Designing a minibinder against phytanoyl-CoA dioxygenase domain-containing protein 1

The surface this binder covers on phytanoyl-CoA dioxygenase domain-containing protein 1 is a broad one. Helices and strands contribute several aromatic side chains, while loops offer a mix of charges, backbone hydrogen-bonding groups and further hydrophobic spots. The binder has 84 residues and meets this surface with three helices and a short C-terminal tail.

Target sequence: MDFMTDRHVQKYTEDGYVVLDGLLTPQECDELRRRMEEIVERMDVPEHCRTTFSTYHDEQLKTQGNADYFITSGDKIRFFFEKGVFDDKGDFIIPRQRSVNKVGHALHAHEPLFKKVTHSPKIQGIAKKLGLVHPVILQSMYIFKQPGIGGEVTPHQDATFLYTEPLGRVMGMWIALEDATVSNGCLWFIPGSHKKSITRRMVRTPKGTFPLTDFVGREQTYDDDKFVAAPVKQGGVVLIHGEVVHRSAENTSEESRHAYTFHIMESQDTHWSPDNWLQPTEELPFPPLYTQ

Starting binder: GDDPDDTPEERERKKELKEQLREQIRKFRERMRGSGGDGTPSAKSTHAYLDKYLDEIDNNPRISLKQIDFLFFQMYNLMFTSIF

Predicted structure:
């Protein structure tokens, strides 16, 4: 009995996303949340960032200090923060556990519990049900969507940032570690929007230039009325086609909305663009999803 | 004003970095307008933090190179978290 059904495949094909209940138990979700709490408790952040900002004589004298932190995060576990969590001296003005926006982008490779979940039989079964032959894992993120301050993620298509030739080779799996509701910042989608191509790409700029990334192509606006909320119970997963338009609102509620998400790509007959911000490294080539 | 304790080299470097931060903030605001989301509460909040960073480089004569580098970090953190 398959976790992902033919009806799920039909919904995914038609809408560009689908919600599946019960990927993880509540206990498994809480284990991941406790593990991330431990990771944040031990975080040497922004000390790692501050070291980059302040200890390199040559780096302090260059045109910009810490841009590499973001663009080189693909094979690391790095921390990104909510707006307004630092004072003028660079110290946290709210508890550290409440200040983190997300952790990325290699939990799937470097953290044993997240690695186990990423390669779980249900996850591999979804990819097989969708007909993926040689899926690889591109990147992973833990998203906190902090109570009261969790920032908006603006409307986008993942393939804008994770570009392939041909298009249609990238998808996301987004696992709710807590109930994701309208009030705490669930995802919103424009159903069927994946049937149109992307209109722009984010690309790396030439080494030594600024800004480190830029957009090429045409900006797209979207009617708010076309977005449909996609709430997810704790332990559910949202499958997200690389070209489907989605967003999430600011979290103004008292409830966090923790999520673990990763992107996979069908590698058979697929060209990964060298212009993408995310690149495989010698330390971490894109690992295969299938472990059989 | 300039910090009188700066060496000439430090003074020139701060001037260069401040000019680059202003240009980066200008480009970031242009991208936000081009995306069609400039009027949202999240966009307004982001503009307010960018204004605060500009105010710090314009109105803190004792700002250090470390503080300017931290303003760059905060600006990039805003950019990255608004789109991922």
């Amino acid at each position: 009995m398959d976790f992902m059904t033919d009806r799920h495949v039909q919904k995914y094909t038609e809408d560009g996303y689908v919600v599946l209940d019960g990927l993880l138990t509540p206990q498994e979700c809480d284990e991941l949340r406790r593990r991330m709490e431990e990771i944040v408790e031990r975080m040497d952040v922004p000390e790692h960032c501050r070291t980059t900002f302040s200890t390199y004589h040559d780096e302090q004298l260059k045109t910009q200090g810490n841009a590499d932190y973001f663009i080189t995060s693909g094979d690391k576990i790095r921390f990104f923060f909510e707006k307004g969590v630092f004072d003028d001296k660079g110290d946290f003005i709210i508890p550290r556990q409440r200040s983190v926006n997300k952790v990325g982008h290699a939990l799937h490779a470097h953290e044993p519990l997240f690695k186990k979940v990423t390669h779980s039989p249900k996850i591999q079964g979804i990819a097989k049900k969708l007909g993926l032959v040689h899926p690889v894992i591109l990147q992973s993120m833990y998203i906190f969507k902090q109570p009261g301050i969790g920032g908006e993620v603006t409307p986008h298509q993942d393939a804008t940032f994770l570009y392939t030739e041909p298009l249609g080779r990238v998808m996301g799996m987004w696992i709710a570690l807590e109930d994701a509701t309208v009030s705490n910042g669930c995802l919103w989608f424009i159903p069927g929007s994946h049937k149109k191509s992307i209109t722009r790409r984010m690309v790396r700029t030439p080494k030594g230039t600024f800004p480190l990334t830029d957009f090429v192509g045409r900006e797209q606006t979207y009617d708010d009325d076309k977005f449909v909320a996609a709430p997810v119970k704790q332990g559910g997963v949202v499958l997200i086609h690389g070209e489907v338009v989605h967003r999430s609102a600011e979290n103004t509620s008292e409830e966090s909305r923790h999520a673990y998400t990763f992107h996979i790509m069908e590698s058979q007959d697929t060209h990964w663009s060298p212009d993408n911000w995310l690149q495989p490294t010698e330390e971490l080539p894109f690992p295969p999803l299938y472990t059989q | 004003g300039d910090d009188p304790d700066d060496t000439p080299e430090e003074r020139e470097r701060k001037k260069e970095l401040k000019e680059q931060l202003r240009e980066q903030i200008r480009k970031f605001r242009e991208r936000m307008r081009g995306s069609g989301g400039d009027g949202t509460p999240s966009a307004k909040s982001t503009h307010a933090y960018l204004d605060k960073y500009l105010d710090e480089i314009d109105n803190n004569p004792r700002i250090s190179l470390k503080q300017i580098d931290f303003l760059f970090f905060q600006m990039y953190n805003l950019m990255f978290t608004s789109i991922f």

Nothing here is measured in a lab: the structures are computed, and each effect is judged from the predicted interface. Each trial modifies the current lead, meaning the best design so far.

Trial 1 pairs Q20H with L78A. Should these mutations be made, recognition of the target is predicted to improve. In binder helix 1, Q20 only grazes target F210, whereas histidine rests against it, plausibly because a flat ring suits an aromatic neighbour. In helix 3, A78 keeps the leucine's contact with target K83. The salt bridge to target D214 also passes from binder R31 to K27. Neither mutation can be credited alone, and both carry forward.

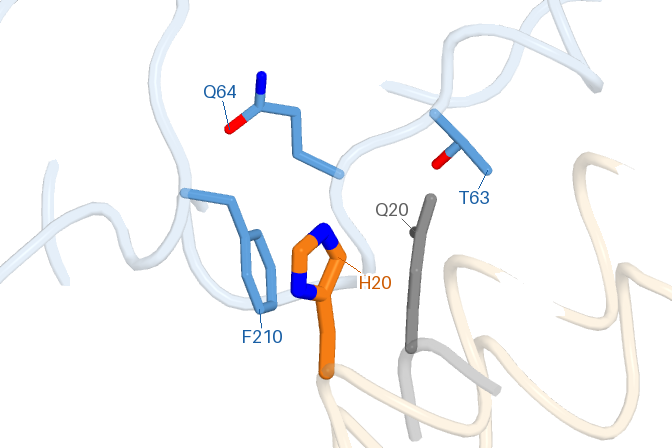
Q20H near target T63, Q64 and F210, with the old side chain gray, the new one orange and target residues blue. Only one of the repeated predictions is pictured each time, with dashes for its possible hydrogen bonds; some don't hold up in repeat predictions, and the text doesn't count them.

In trial 2, the binder is modified through R31Y, and its predicted affinity rises. The arginine lies against target F215 and E219. Tyrosine keeps F215, adds target F161 and R200, and hydrogen-bonds to R200 through its backbone. An uncharged ring probably fits better than a positive charge among phenylalanines and an arginine. Binder Q24 also gains hydrogen bonds to target T213. Y31 joins the current lead.

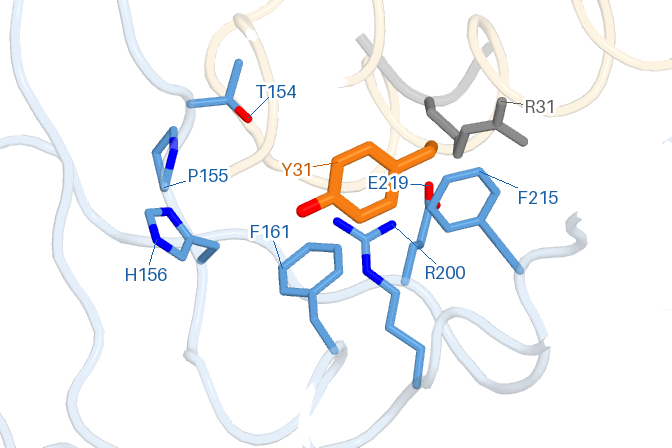
R31Y among target F161, R200, F215 and E219.

Trial 3 is I83M, which for this binder is predicted to be binding-neutral. Both side chains touch target F161, M202 and F215, so this looks like an even hydrophobic exchange. A new backbone hydrogen bond to target H156 brings no evident benefit, and the current lead keeps I83.

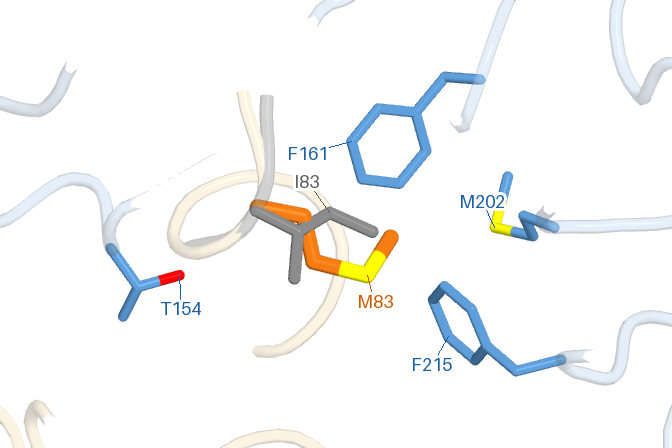
I83M beside target T154, F161, M202 and F215.

Trial 4 makes F80W in the binder. Basically, it pushes predicted binding upward. The phenylalanine contacts target F70, while tryptophan also reaches target F80 and W277, hydrogen-bonds to target H105 and makes a backbone hydrogen bond to target K102. The larger ring system seems to fill this aromatic site more completely. W80 carries forward.

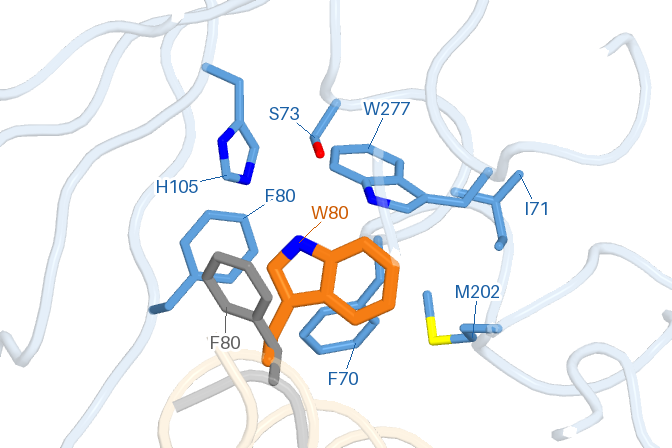
Binder F80W with target F70, F80, H105 and W277.

With D69P, in trial 5, the binder is expected to bind less tightly. D69 hydrogen-bonds to target N66 through both side chain and backbone. Proline keeps the backbone bond and touches target F53, but loses the side-chain bond. It also has no amide hydrogen and may strain helix 3, so either effect could be responsible. D69 stays.

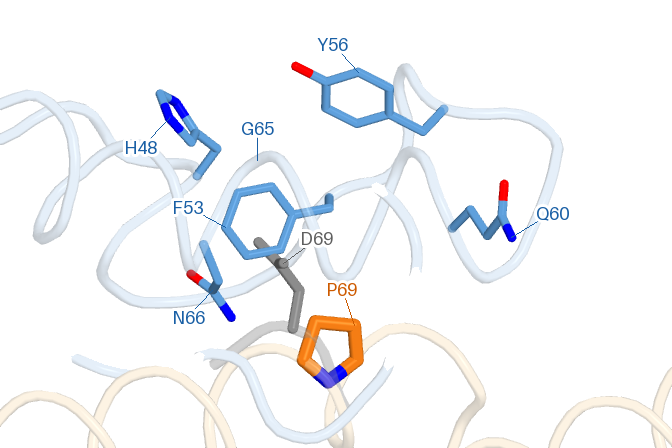
Binder D69P near target F53, G65 and N66.

Trial 6 combines S42H and Y49N, and the predicted consequence is preserved binding. In helix 2, H42 gives up the serine's hydrogen bond to the target E152 backbone and adds packing against target K83 and G151. N49 loses most of the tyrosine's contact with target K83 and G84. The changes may offset each other, or these positions may matter little. Neither is kept.

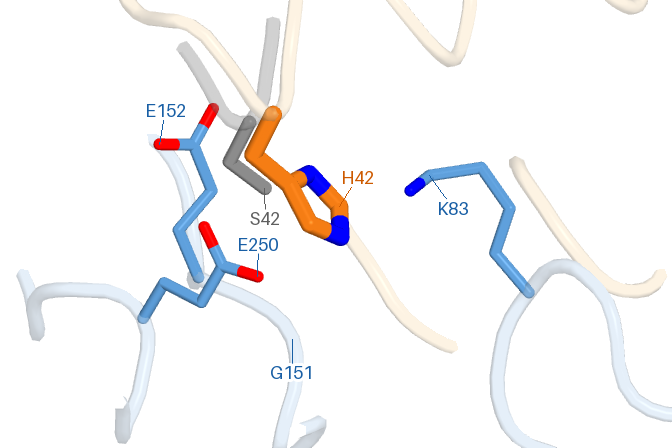
S42H beside target K83, G151, E152 and E250.

Should F72I and A78L be made, as in trial 7, modelled recognition of the target improves. F72 lies against target G65 and N66, whereas isoleucine only brushes target A67. Position 78 returns to its starting leucine, still against target K83, and binder S42 now hydrogen-bonds to that lysine instead of target E152. These contacts do not clearly explain the gain, and neither mutation is tested alone. Both enter the current lead.

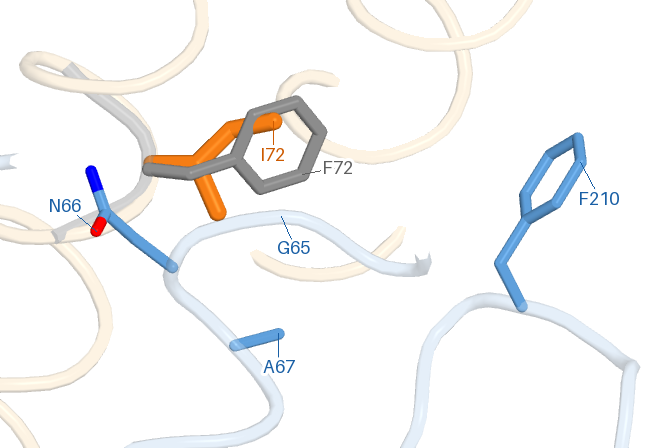
F72I near target G65, N66, A67 and F210.

Trial 8 modifies the binder through E16Q and K66R, and its computed affinity holds steady. Position 16 hardly reaches target F210 either way. K66 touches target T51 and hydrogen-bonds to the target T52 backbone, while arginine finds no lasting partner. Those contacts may be dispensable, or a new salt bridge from binder K52 to target D88 may compensate. The current lead is unchanged.

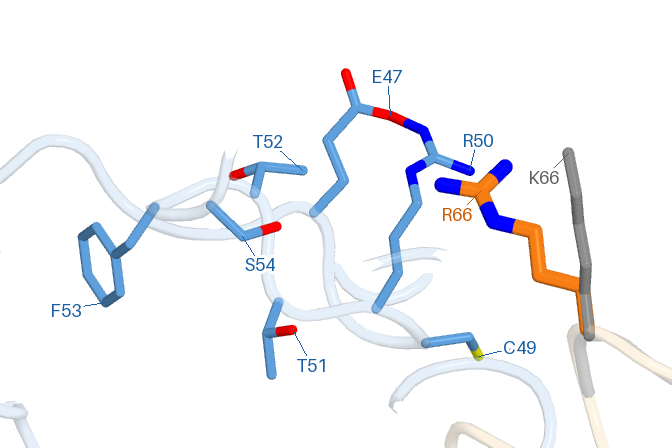
K66R alongside target T51, T52, F53 and S54.

For this binder, K27R, trial 9, is binding-neutral in the prediction. Arginine preserves the lysine's packing against target P211 and D214 and its salt bridge to D214. It adds a hydrogen bond to the target T213 backbone, but the two side chains appear to do much the same job. K27 stays.

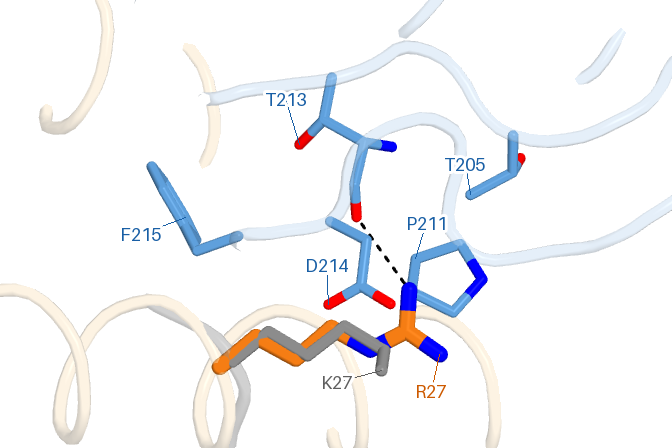
K27R with target P211, T213 and D214.

Trial 10 combines K27R with Y31R. Basically, the pair pushes predicted binding sharply downward. R31 still touches target F215 but loses the tyrosine's contacts with target R200, and both new arginines form salt bridges with target D214. The binder shifts on the target, and its E10 loses contact with target H57. Since K27R alone is neutral, Y31R is the likely cause, in line with trial 2, though the two arginines may also interfere with each other. Neither is kept.

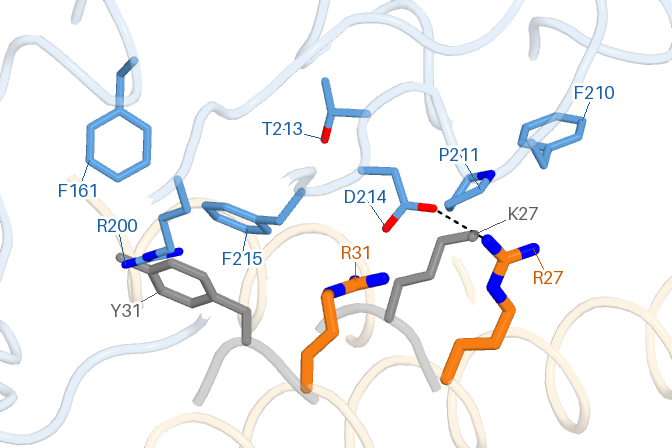
Y31R and K27R near target R200, P211, D214 and F215.

With F70E and F73I, in trial 11, the binder is expected to bind less tightly. Binder F70 contacts target C49, F86 and G90, while glutamate touches only target T51. Binder F73 nestles among target C49, N66, Y69, F70, F81 and F86. Isoleucine keeps just N66 and F70 of these and adds target F53. Losing aromatic packing is a plausible cause, but the cost cannot be divided between the mutations. Both phenylalanines stay.

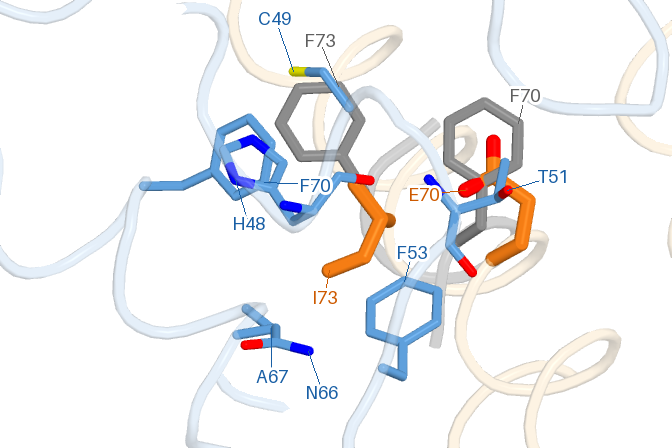
Binder F73I and F70E with target C49, T51, F53, N66 and F70.

The computed consequence of E9Q, trial 12, is preserved binding. E9 only skims target L61, and glutamine makes no persistent contact, so the charge here seems unimportant. Binder E10 also lets go of target H57 at no apparent cost. The current lead keeps E9.

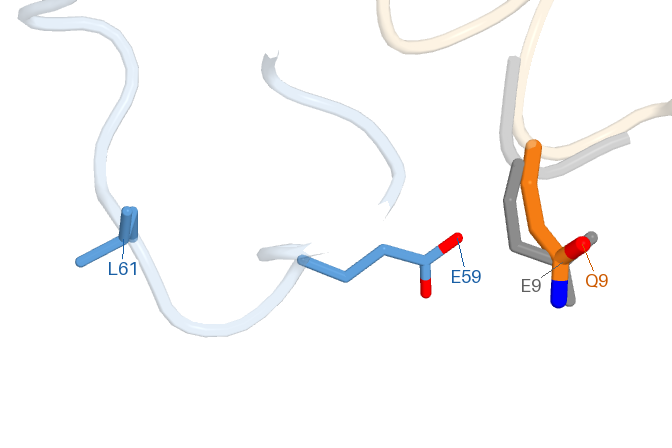
E9Q near target E59 and L61.

Should S82T and I83M be made, as in trial 13, recognition is predicted to continue unaltered. Position 82 hydrogen-bonds to target T154 through its backbone, which threonine does equally well. M83 keeps the isoleucine's contacts with target F161 and F215 and adds target M202, but as in trial 3 there is no clear advantage. Neither carries forward.

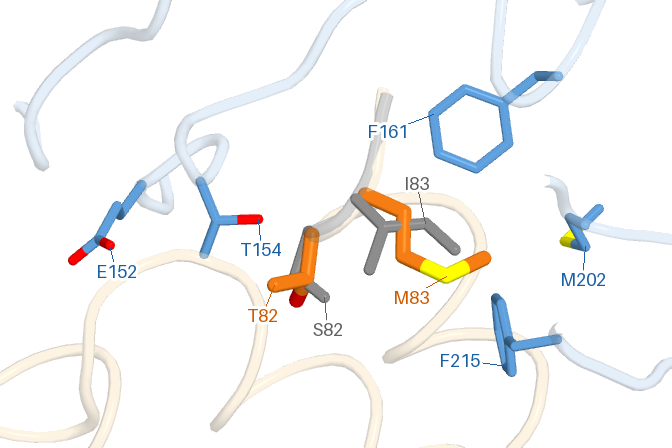
I83M and S82T beside target T154, F161, M202 and F215.

In trial 14, the binder is modified through Y31H, and its modelled affinity holds steady. Histidine keeps the contact with target F215 and replaces the tyrosine's packing and backbone bond at target R200 with a side-chain hydrogen bond. Together with trials 2 and 10, this suggests that the site prefers a largely uncharged ring that can engage both residues. Y31 stays.

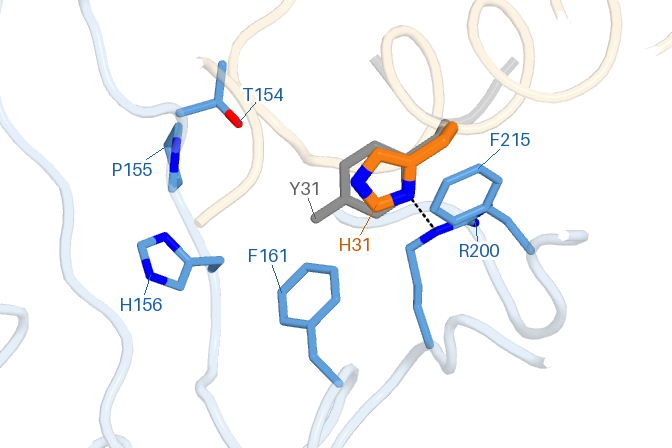
Y31H among target F161, R200 and F215.

Trial 15 pairs E16F with K27A, which for this binder is predicted to be binding-neutral. F16 settles against target F210, which the glutamate scarcely reaches. A27 still touches target P211 and D214 but cannot form the salt bridge, and binder R26 pairs with D214 instead. That substitute, or the new ring contact, may cover the loss. Neither mutation is kept.

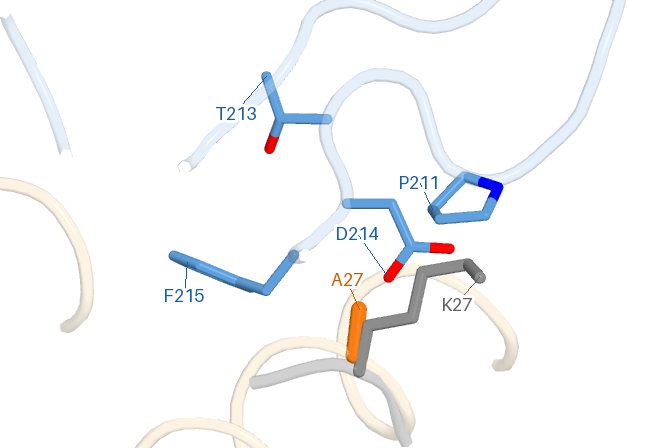
K27A with target P211, T213, D214 and F215.

The best design overall is the one from trial 7: GDDPDDTPEERERKKELKEHLREQIRKFREYMRGSGGDGTPSAKSTHAYLDKYLDEIDNNPRISLKQIDFLIFQMYNLMWTSIF

It differs from the start by Q20H, R31Y, F72I and F80W, with position 78 back at leucine. Its predicted binding is far better than the start's, and its interface is modelled with confidence.

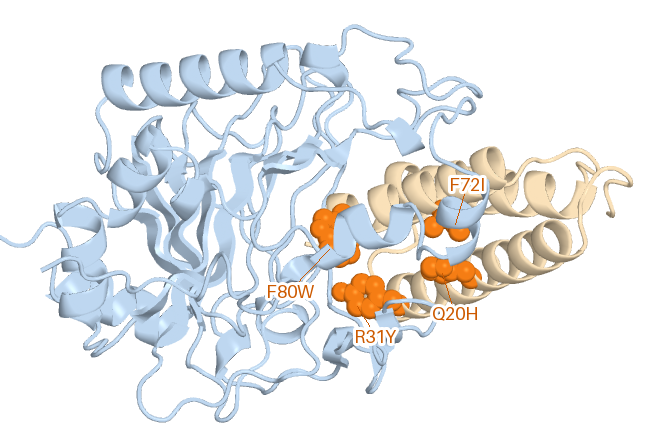
The final complex, with the target pale blue, the binder pale orange and the side chains changed by Q20H, R31Y, F72I and F80W as orange spheres.

Against this target, the predictions favor large aromatic side chains along binder helix 3: tryptophan at 80 for target F70, F80 and W277, and phenylalanines at 70 and 73, tested only together, for the patch around target F86. Binder Y76, N77 and F84 also sit in the interface but are never varied. On helix 1, they favor tyrosine or histidine at 31, facing target R200 and F215. Histidine at 20 and isoleucine at 72 each come from a favorable pair, so their own contributions are uncertain. Position 83 accepts either isoleucine or methionine, and binder positions 9, 16, 27, 42, 49, 66 and 82 tolerate the changes tried, although a neighbour takes over the salt bridge when 27 loses its charge. The predictions disfavor arginine at 31, proline in place of the hydrogen-bonding aspartate at 69, and trading the rings at 70 and 73 for an acid and a smaller hydrophobe.